The target is 6-carboxy-5,6,7,8-tetrahydropterin synthase from Myxococcaceae, possibly just one domain of it: MHYLSLTGEFKASHAVTFPDGQREPLHTHDWWVRVWVKARALNHWDVIIDFKDLQDIIDRVCRELHDTNINEHPYFKTVNCTAERVTEYVFKQVESGLPEGVTLDRVHLRRTGGELPEAEYAHATD

The starting binder is a 72-residue minibinder: SAEARVRAEARKLSGNPFLVADLYFGASRRTGDPAVKRRYLEALVEVYERNRDEMKPYEMKYARAQEILAAQ

Predicted starting complex, target first:
Amino acid sequence: MHYLSLTGEFKASHAVTFPDGQREPLHTHDWWVRVWVKARALNHWDVIIDFKDLQDIIDRVCRELHDTNINEHPYFKTVNCTAERVTEYVFKQVESGLPEGVTLDRVHLRRTGGELPEAEYAHATD
Amino acid sequence: SAEARVRAEARKLSGNPFLVADLYFGASRRTGDPAVKRRYLEALVEVYERNRDEMKPYEMKYARAQEILAAQ
Repeated sequence: MHYLSLTGEFKASHAVTFPDGQREPLHTHDWWVRVWVKARALNHWDVIIDFKDLQDIIDRVCRELHDTNINEHPYFKTVNCTAERVTEYVFKQVESGLPEGVTLDRVHLRRTGGELPEAEYAHATD
Repeated sequence: SAEARVRAEARKLSGNPFLVADLYFGASRRTGDPAVKRRYLEALVEVYERNRDEMKPYEMKYARAQEILAAQ
């Protein structure tokens, strides 16, 4: 099994709703993601995927979120915009851009703003 | 069956078209059965088309699903 990762960044604001139903104040982070892909076999150029193609997919997803209020995004009107859900969203949007035979293994997410928890999303059966 | 489990989960998520679309897209990549894959992608297409205004951010996922269906 071969693994490869690339990174993406975006700047965006969000406000999470707490378990008691109150919403935190809107605040801005720099968001950083690392995207891992895997394949059992390499292509005829001995790579999993062309790095430029993978980077373009990651950048497109990050650009959608960049300079936005995540709470106003239609997807995030349906779910709480927690670190876990943003990580899951990035995973699912990147997955849809991958060629057949390339598996998205996981997405790892961190943010600026002190000692904030990092999040990771991967398929449960993988 | 695995398809029956996916369909049952889709029914639980039916109030959220984004989560339903993600469920079917992910399942379409994991199945080895071409007929099942086609049915998942057709279900995704139907969800998007019923919710176009809300689901604008999923336009590329919709286009990808249509591309895969056309290649069959």

The site on the target centres on a helix carrying K92, Q93, E95 and S96. Beside it lie a loop running from H73 to V79 and another holding L98, P99 and E100. Nothing here is measured in a lab: the structures are computed, and each effect is called from a model's assessment of the interface.

What does R29S, in the binder's helix 2, do to affinity for the target?

Prediction: It reduces it sharply. The arginine lies against target E95, hydrogen-bonds to the backbone of L98, P99 and V102, and forms a salt bridge with E100. Serine keeps no steady contact, probably because it lacks both the reach and the charge. The starting design remains the running best.

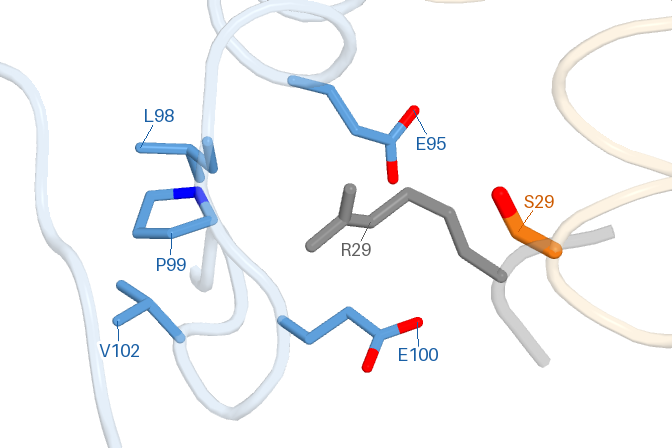
R29S beside target E95, L98, P99, E100 and V102, with the old side chain in gray, the new in orange and target residues in blue. In every panel, a dashed line is a polar contact in that particular model; the text follows the consensus of the predictions, so the two can differ.

With Y58S, in the loop before the binder's helix 4, is binding tightened or loosened?

Prediction: Greatly loosened, by the look of it. The tyrosine rests on target Y75 and Q93, whereas serine finds no lasting partner. Binder R29 also loses its salt bridge with target E100, so the broad ring may help seat the whole binder.

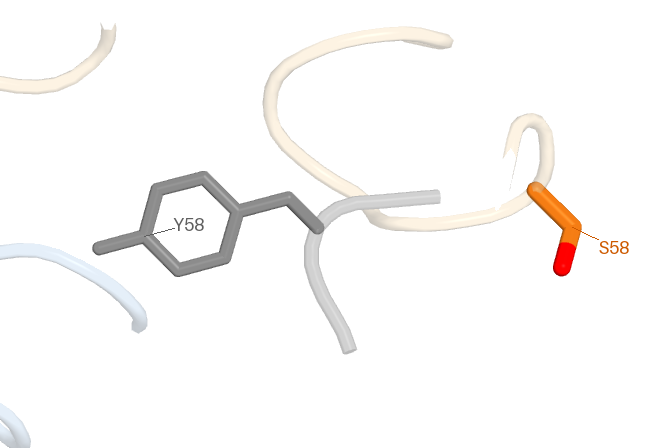
Y58S, with the old binder superposed on the new pose and no target residue near enough to draw.

Is the R64E variant, in binder helix 4, an improvement or a regression over the running best?

Prediction: A large regression. The arginine only grazes target S96, L98, P99 and E100, yet with glutamate the model cannot place the binder confidently. A negative charge near E100 is a plausible cause. Even a lightly engaged position can be sensitive to what sits there.

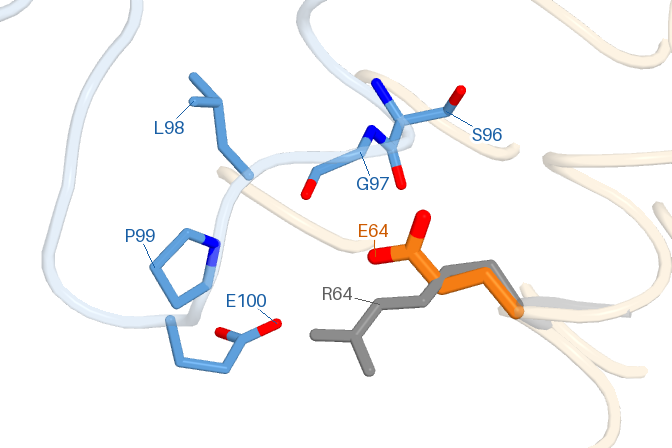
R64E, superposed on the earlier pose, near target S96 to E100.

Does N16Q, in the loop before helix 2, make this a weaker binder?

Prediction: Yes, weaker. Asparagine sits against target T78 and hydrogen-bonds to it, while glutamine hardly reaches contact. Both carry an amide, so the extra methylene probably puts that group out of position.

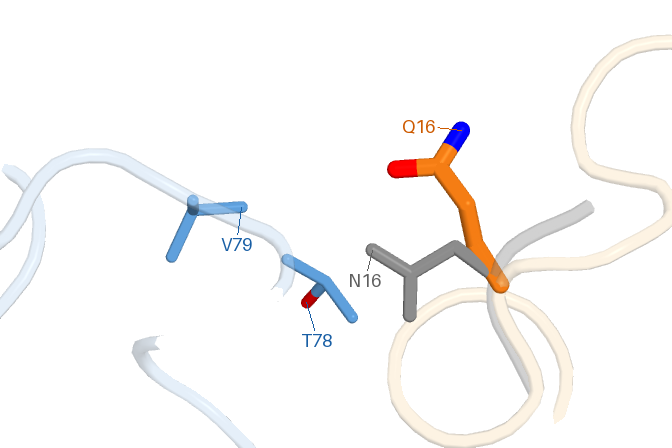
N16Q beside target T78 and V79.

Does a variant combining D22S and F25M in helix 2 with K61G in helix 4 lose or gain affinity?

Prediction: It gains affinity. Serine touches target K92 as aspartate did. Methionine keeps phenylalanine's contact with S96 but not with E95. Glycine gives up lysine's hydrogen bond to Q93 and only brushes S96.

The binder shifts, forming hydrogen bonds from its G15 backbone to target K77 and from its N16 to the backbone of target Y75. Trimming side chains may let it settle better, though this variant cannot tell us which change is responsible. All three carry forward in the new running best.

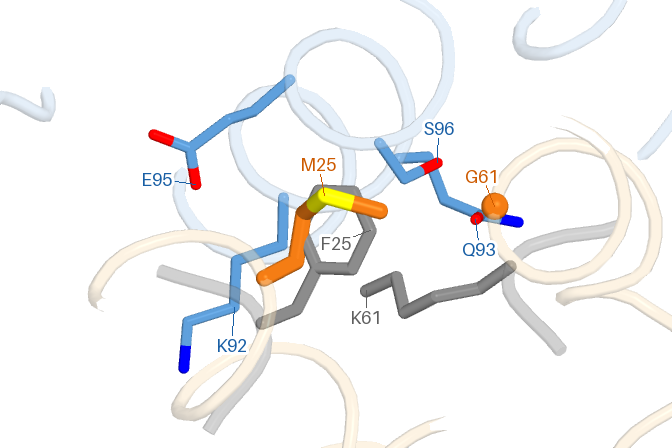
K61G and F25M beside target K92, Q93, E95 and S96.

What does F18L, in helix 2, do to affinity?

Prediction: It raises it. In the shifted pose, phenylalanine touches target H73, Y75, Y89 and Q93, while leucine nestles against P74 and Y75. The smaller hydrophobic side chain may fit this loop more comfortably, despite its narrower reach. F18L joins the running best.

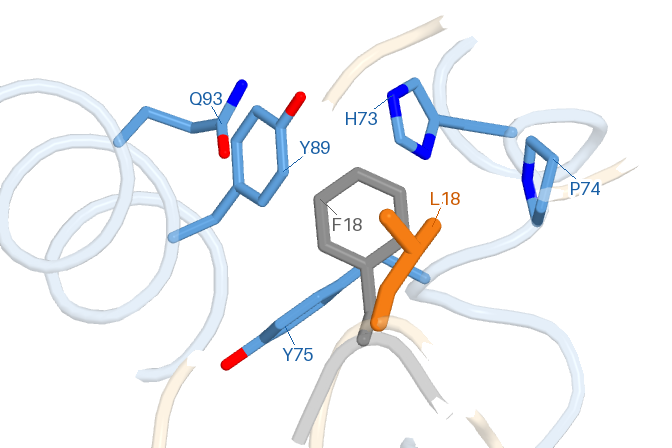
F18L among target H73, P74, Y75, Y89 and Q93.

With L19K and R29K in helix 2, plus P57H in the loop before helix 4, is binding tightened or loosened?

Prediction: Much loosened, it appears. Binder L19 lies on target Y75, and binder P57 touches H73 while its backbone hydrogen-bonds to Q93. Binder R29 now grips the backbone of E95 and L98 and pairs with E100. None of the replacements holds a steady contact, and the binder moves.

Lysine keeps the charge but lacks arginine's forked hydrogen-bonding group. That may matter, although the loss cannot be assigned to one change.

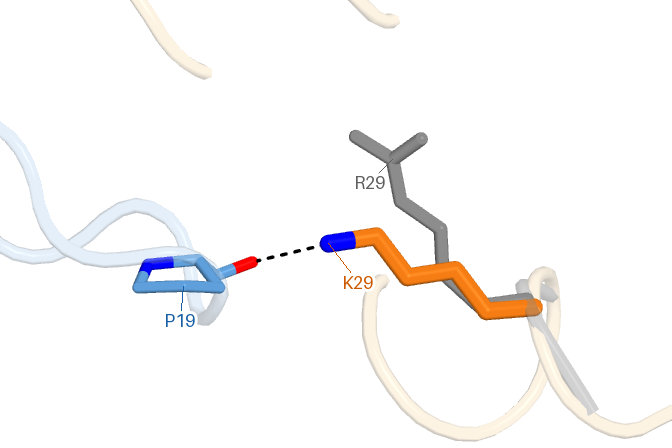
R29K near target P19, with the old binder superposed on the new pose.

Is the variant with L19F, G26R and R30I, all in helix 2, an improvement or a regression?

Prediction: Neither; it performs about on par. Phenylalanine keeps leucine's contact with target Y75 and adds V79. The new arginine hydrogen-bonds to target H123, which glycine scarcely approached, while isoleucine drops the contact that R30 made with that histidine. Binder R29 also stops lying against E95 and L98. Gains and losses may cancel, and the running best stands.

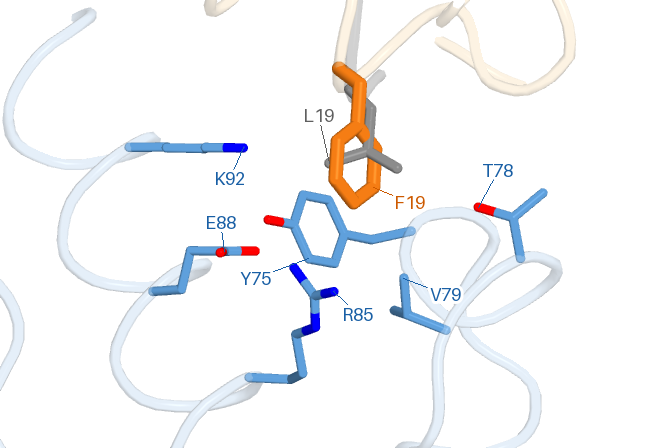
L19F with target Y75, T78, V79, R85, E88 and K92.

Do L19E, R29N and R64K together make this a weaker binder?

Prediction: Yes, far weaker. Glutamate still touches target Y75, but asparagine only skims E95 and E100, losing the hydrogen bonds and salt bridge of R29. In the running best, binder R64 rests on target L98 and P99 and hydrogen-bonds to the backbone of G97 and L98. Lysine retains only the bond to L98.

The pose shifts, and binder E54 loses its salt bridge with target K77. Given R29S, position 29 is a likely contributor, but it is not isolated here.

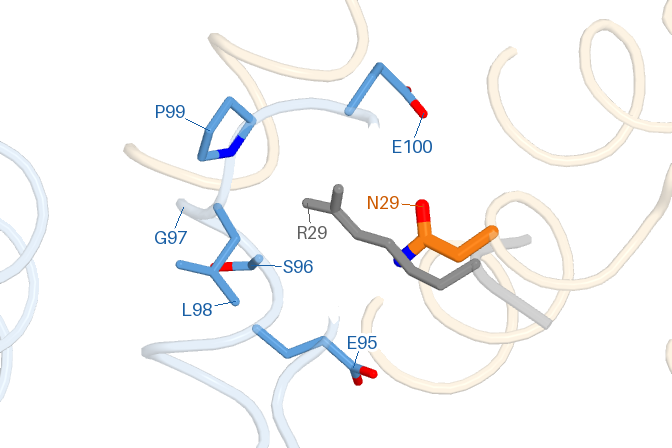
R29N beside target E95 to E100.

Does the S22N variant lose or gain affinity relative to the running best?

Prediction: It loses affinity. Both side chains touch target K92, but with asparagine, binder R29 comes away from E95 and L98, and binder R30 from H123. The extra bulk may nudge helix 2 out of place.

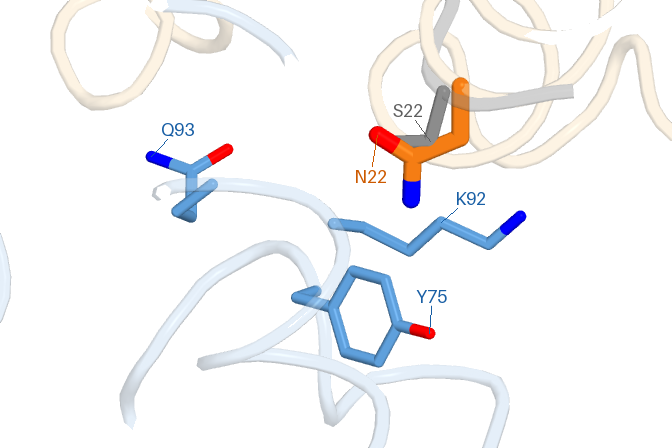
S22N among target Y75, K92 and Q93.

What does S22D, which restores the starting residue, do to affinity?

Prediction: It reduces it. Aspartate beside a lysine looks attractive, yet it merely touches target K92, with no salt bridge, and binder R30 again leaves H123. Asparagine and aspartate are similar in size and both fall behind serine, which suggests that size matters more than charge here. It also suggests that D22S contributed to the earlier gain.

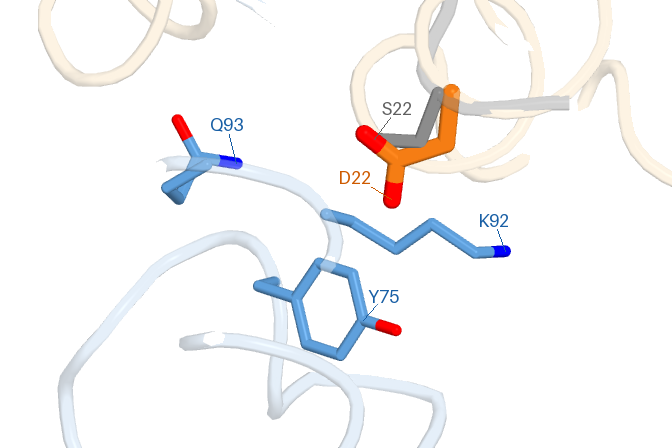
S22D among target Y75, K92 and Q93.

With P57F, M60S and R64E, is binding tightened or loosened?

Prediction: Loosened severely, by the look of it. The binder's M60, in helix 4, normally lies against the target's I57, R60 and G97, while binder P57 and R64 hold the contacts we have already seen. The variant has no reliable placement, so there are no new contacts to read. R64E had this effect alone in the starting design, so we learn little about the other two changes.

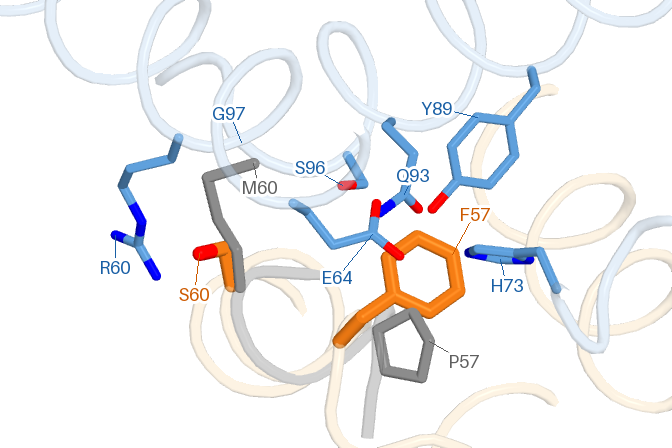
M60S and P57F, superposed on the earlier pose, near target R60, E64, H73, Y89, Q93, S96 and G97.

Is the G26S variant an improvement or a regression over the running best?

Prediction: Neither; it is roughly level. Glycine barely meets target E95 and H123, and serine adds a hydrogen bond to E95. Such a bond may do little more than replace one to water. The running best keeps glycine.

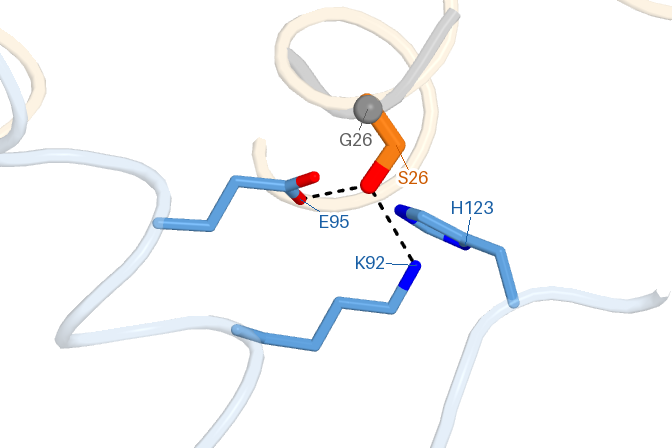
G26S beside target K92, E95 and H123.

Does R29D make this a weaker binder?

Prediction: Yes, much weaker. Arginine's hold on target E95, L98 and E100 gives way to a complex the model cannot settle with confidence. Aspartate is short, cannot donate hydrogen bonds to backbone carbonyls, and is probably repelled by the nearby glutamates.

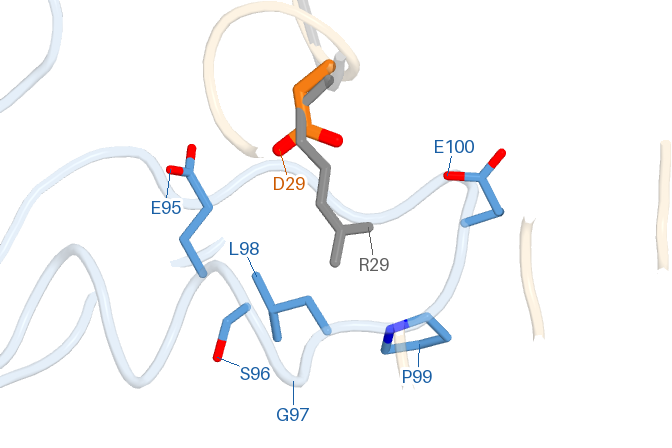
R29D, superposed on the earlier pose, beside target E95 to E100.

Does the variant with G26R, P57K and M60H lose or gain affinity?

Prediction: It loses a great deal. No trustworthy pose emerges to replace the one in which binder P57 meets target H73 and Q93, and binder M60 meets target I57, R60 and G97. G26R appeared earlier in a variant that held level, so suspicion falls on losing the rigid proline or the flexible, hydrophobic methionine. The two cannot be separated here.

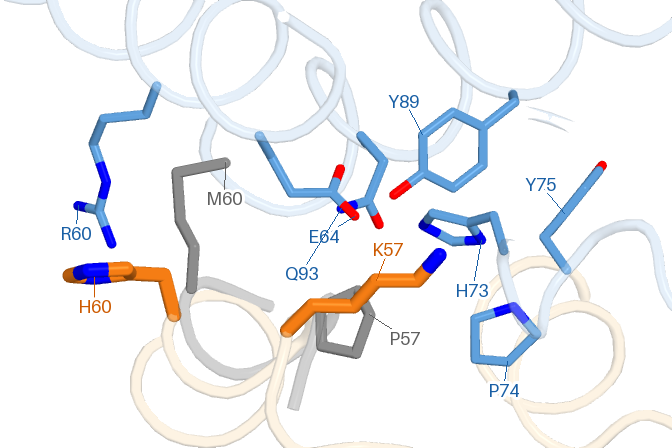
M60H and P57K, superposed on the earlier pose, near target R60, E64, H73, P74, Y75, Y89 and Q93.

What does G61S do to affinity?

Prediction: It reduces it. Serine hydrogen-bonds to target S96, which glycine only brushes. However, binder Y58 moves from S96 to Q93, and binder R29 and R64 both stop resting on L98. Even a small side chain may hold helix 4 slightly off the target, costing more than its new bond returns.

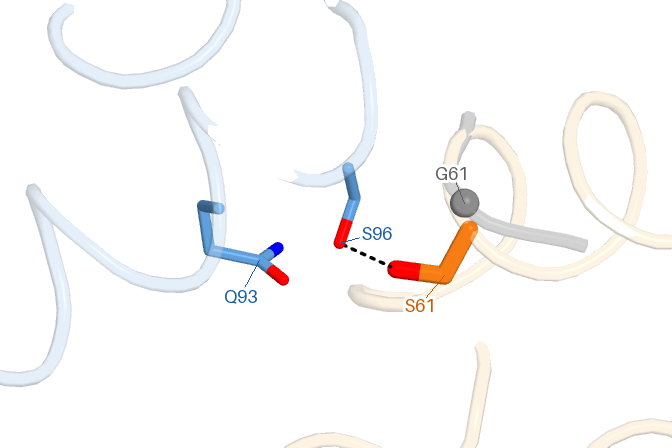
G61S beside target Q93 and S96.

The best design overall carries F18L, D22S, F25M and K61G. It has a confidently modelled interface and is predicted to bind far better than the start: SAEARVRAEARKLSGNPLLVASLYMGASRRTGDPAVKRRYLEALVEVYERNRDEMKPYEMGYARAQEILAAQ

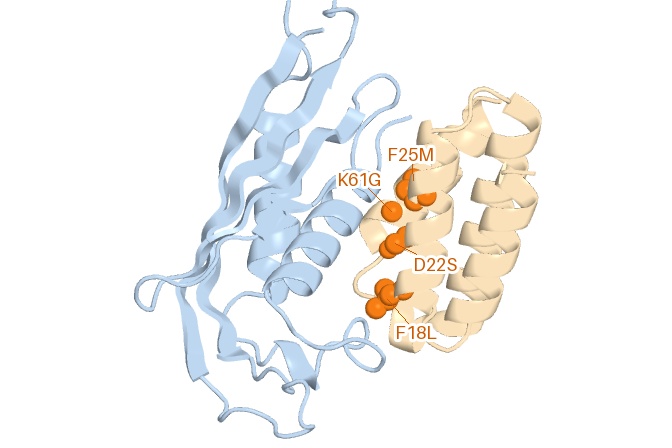
The final complex, with the target in pale blue, the binder in pale orange and side chains that differ from the start as orange spheres.

What, then, does this target want from a binder? The predictions favor arginines at binder positions 29 and 64, hydrogen-bonding to the target backbone between E95 and L98, with R29 also pairing with E100. They favor an aromatic Y58 against the target's helix, asparagine at 16 for target T78, and leucine over phenylalanine at 18 for target P74 and Y75.

Facing target K92 and S96, they favor small residues: serine at 22 and glycine at 61. Binder L19, P57 and M60 seem worth keeping, though none was changed alone, and position 26 appears tolerant. The predictions argue against acidic residues at 29 or 64, short side chains at 29 or 58, and extra bulk at 16, 22 or 61, even when it brings a new hydrogen bond.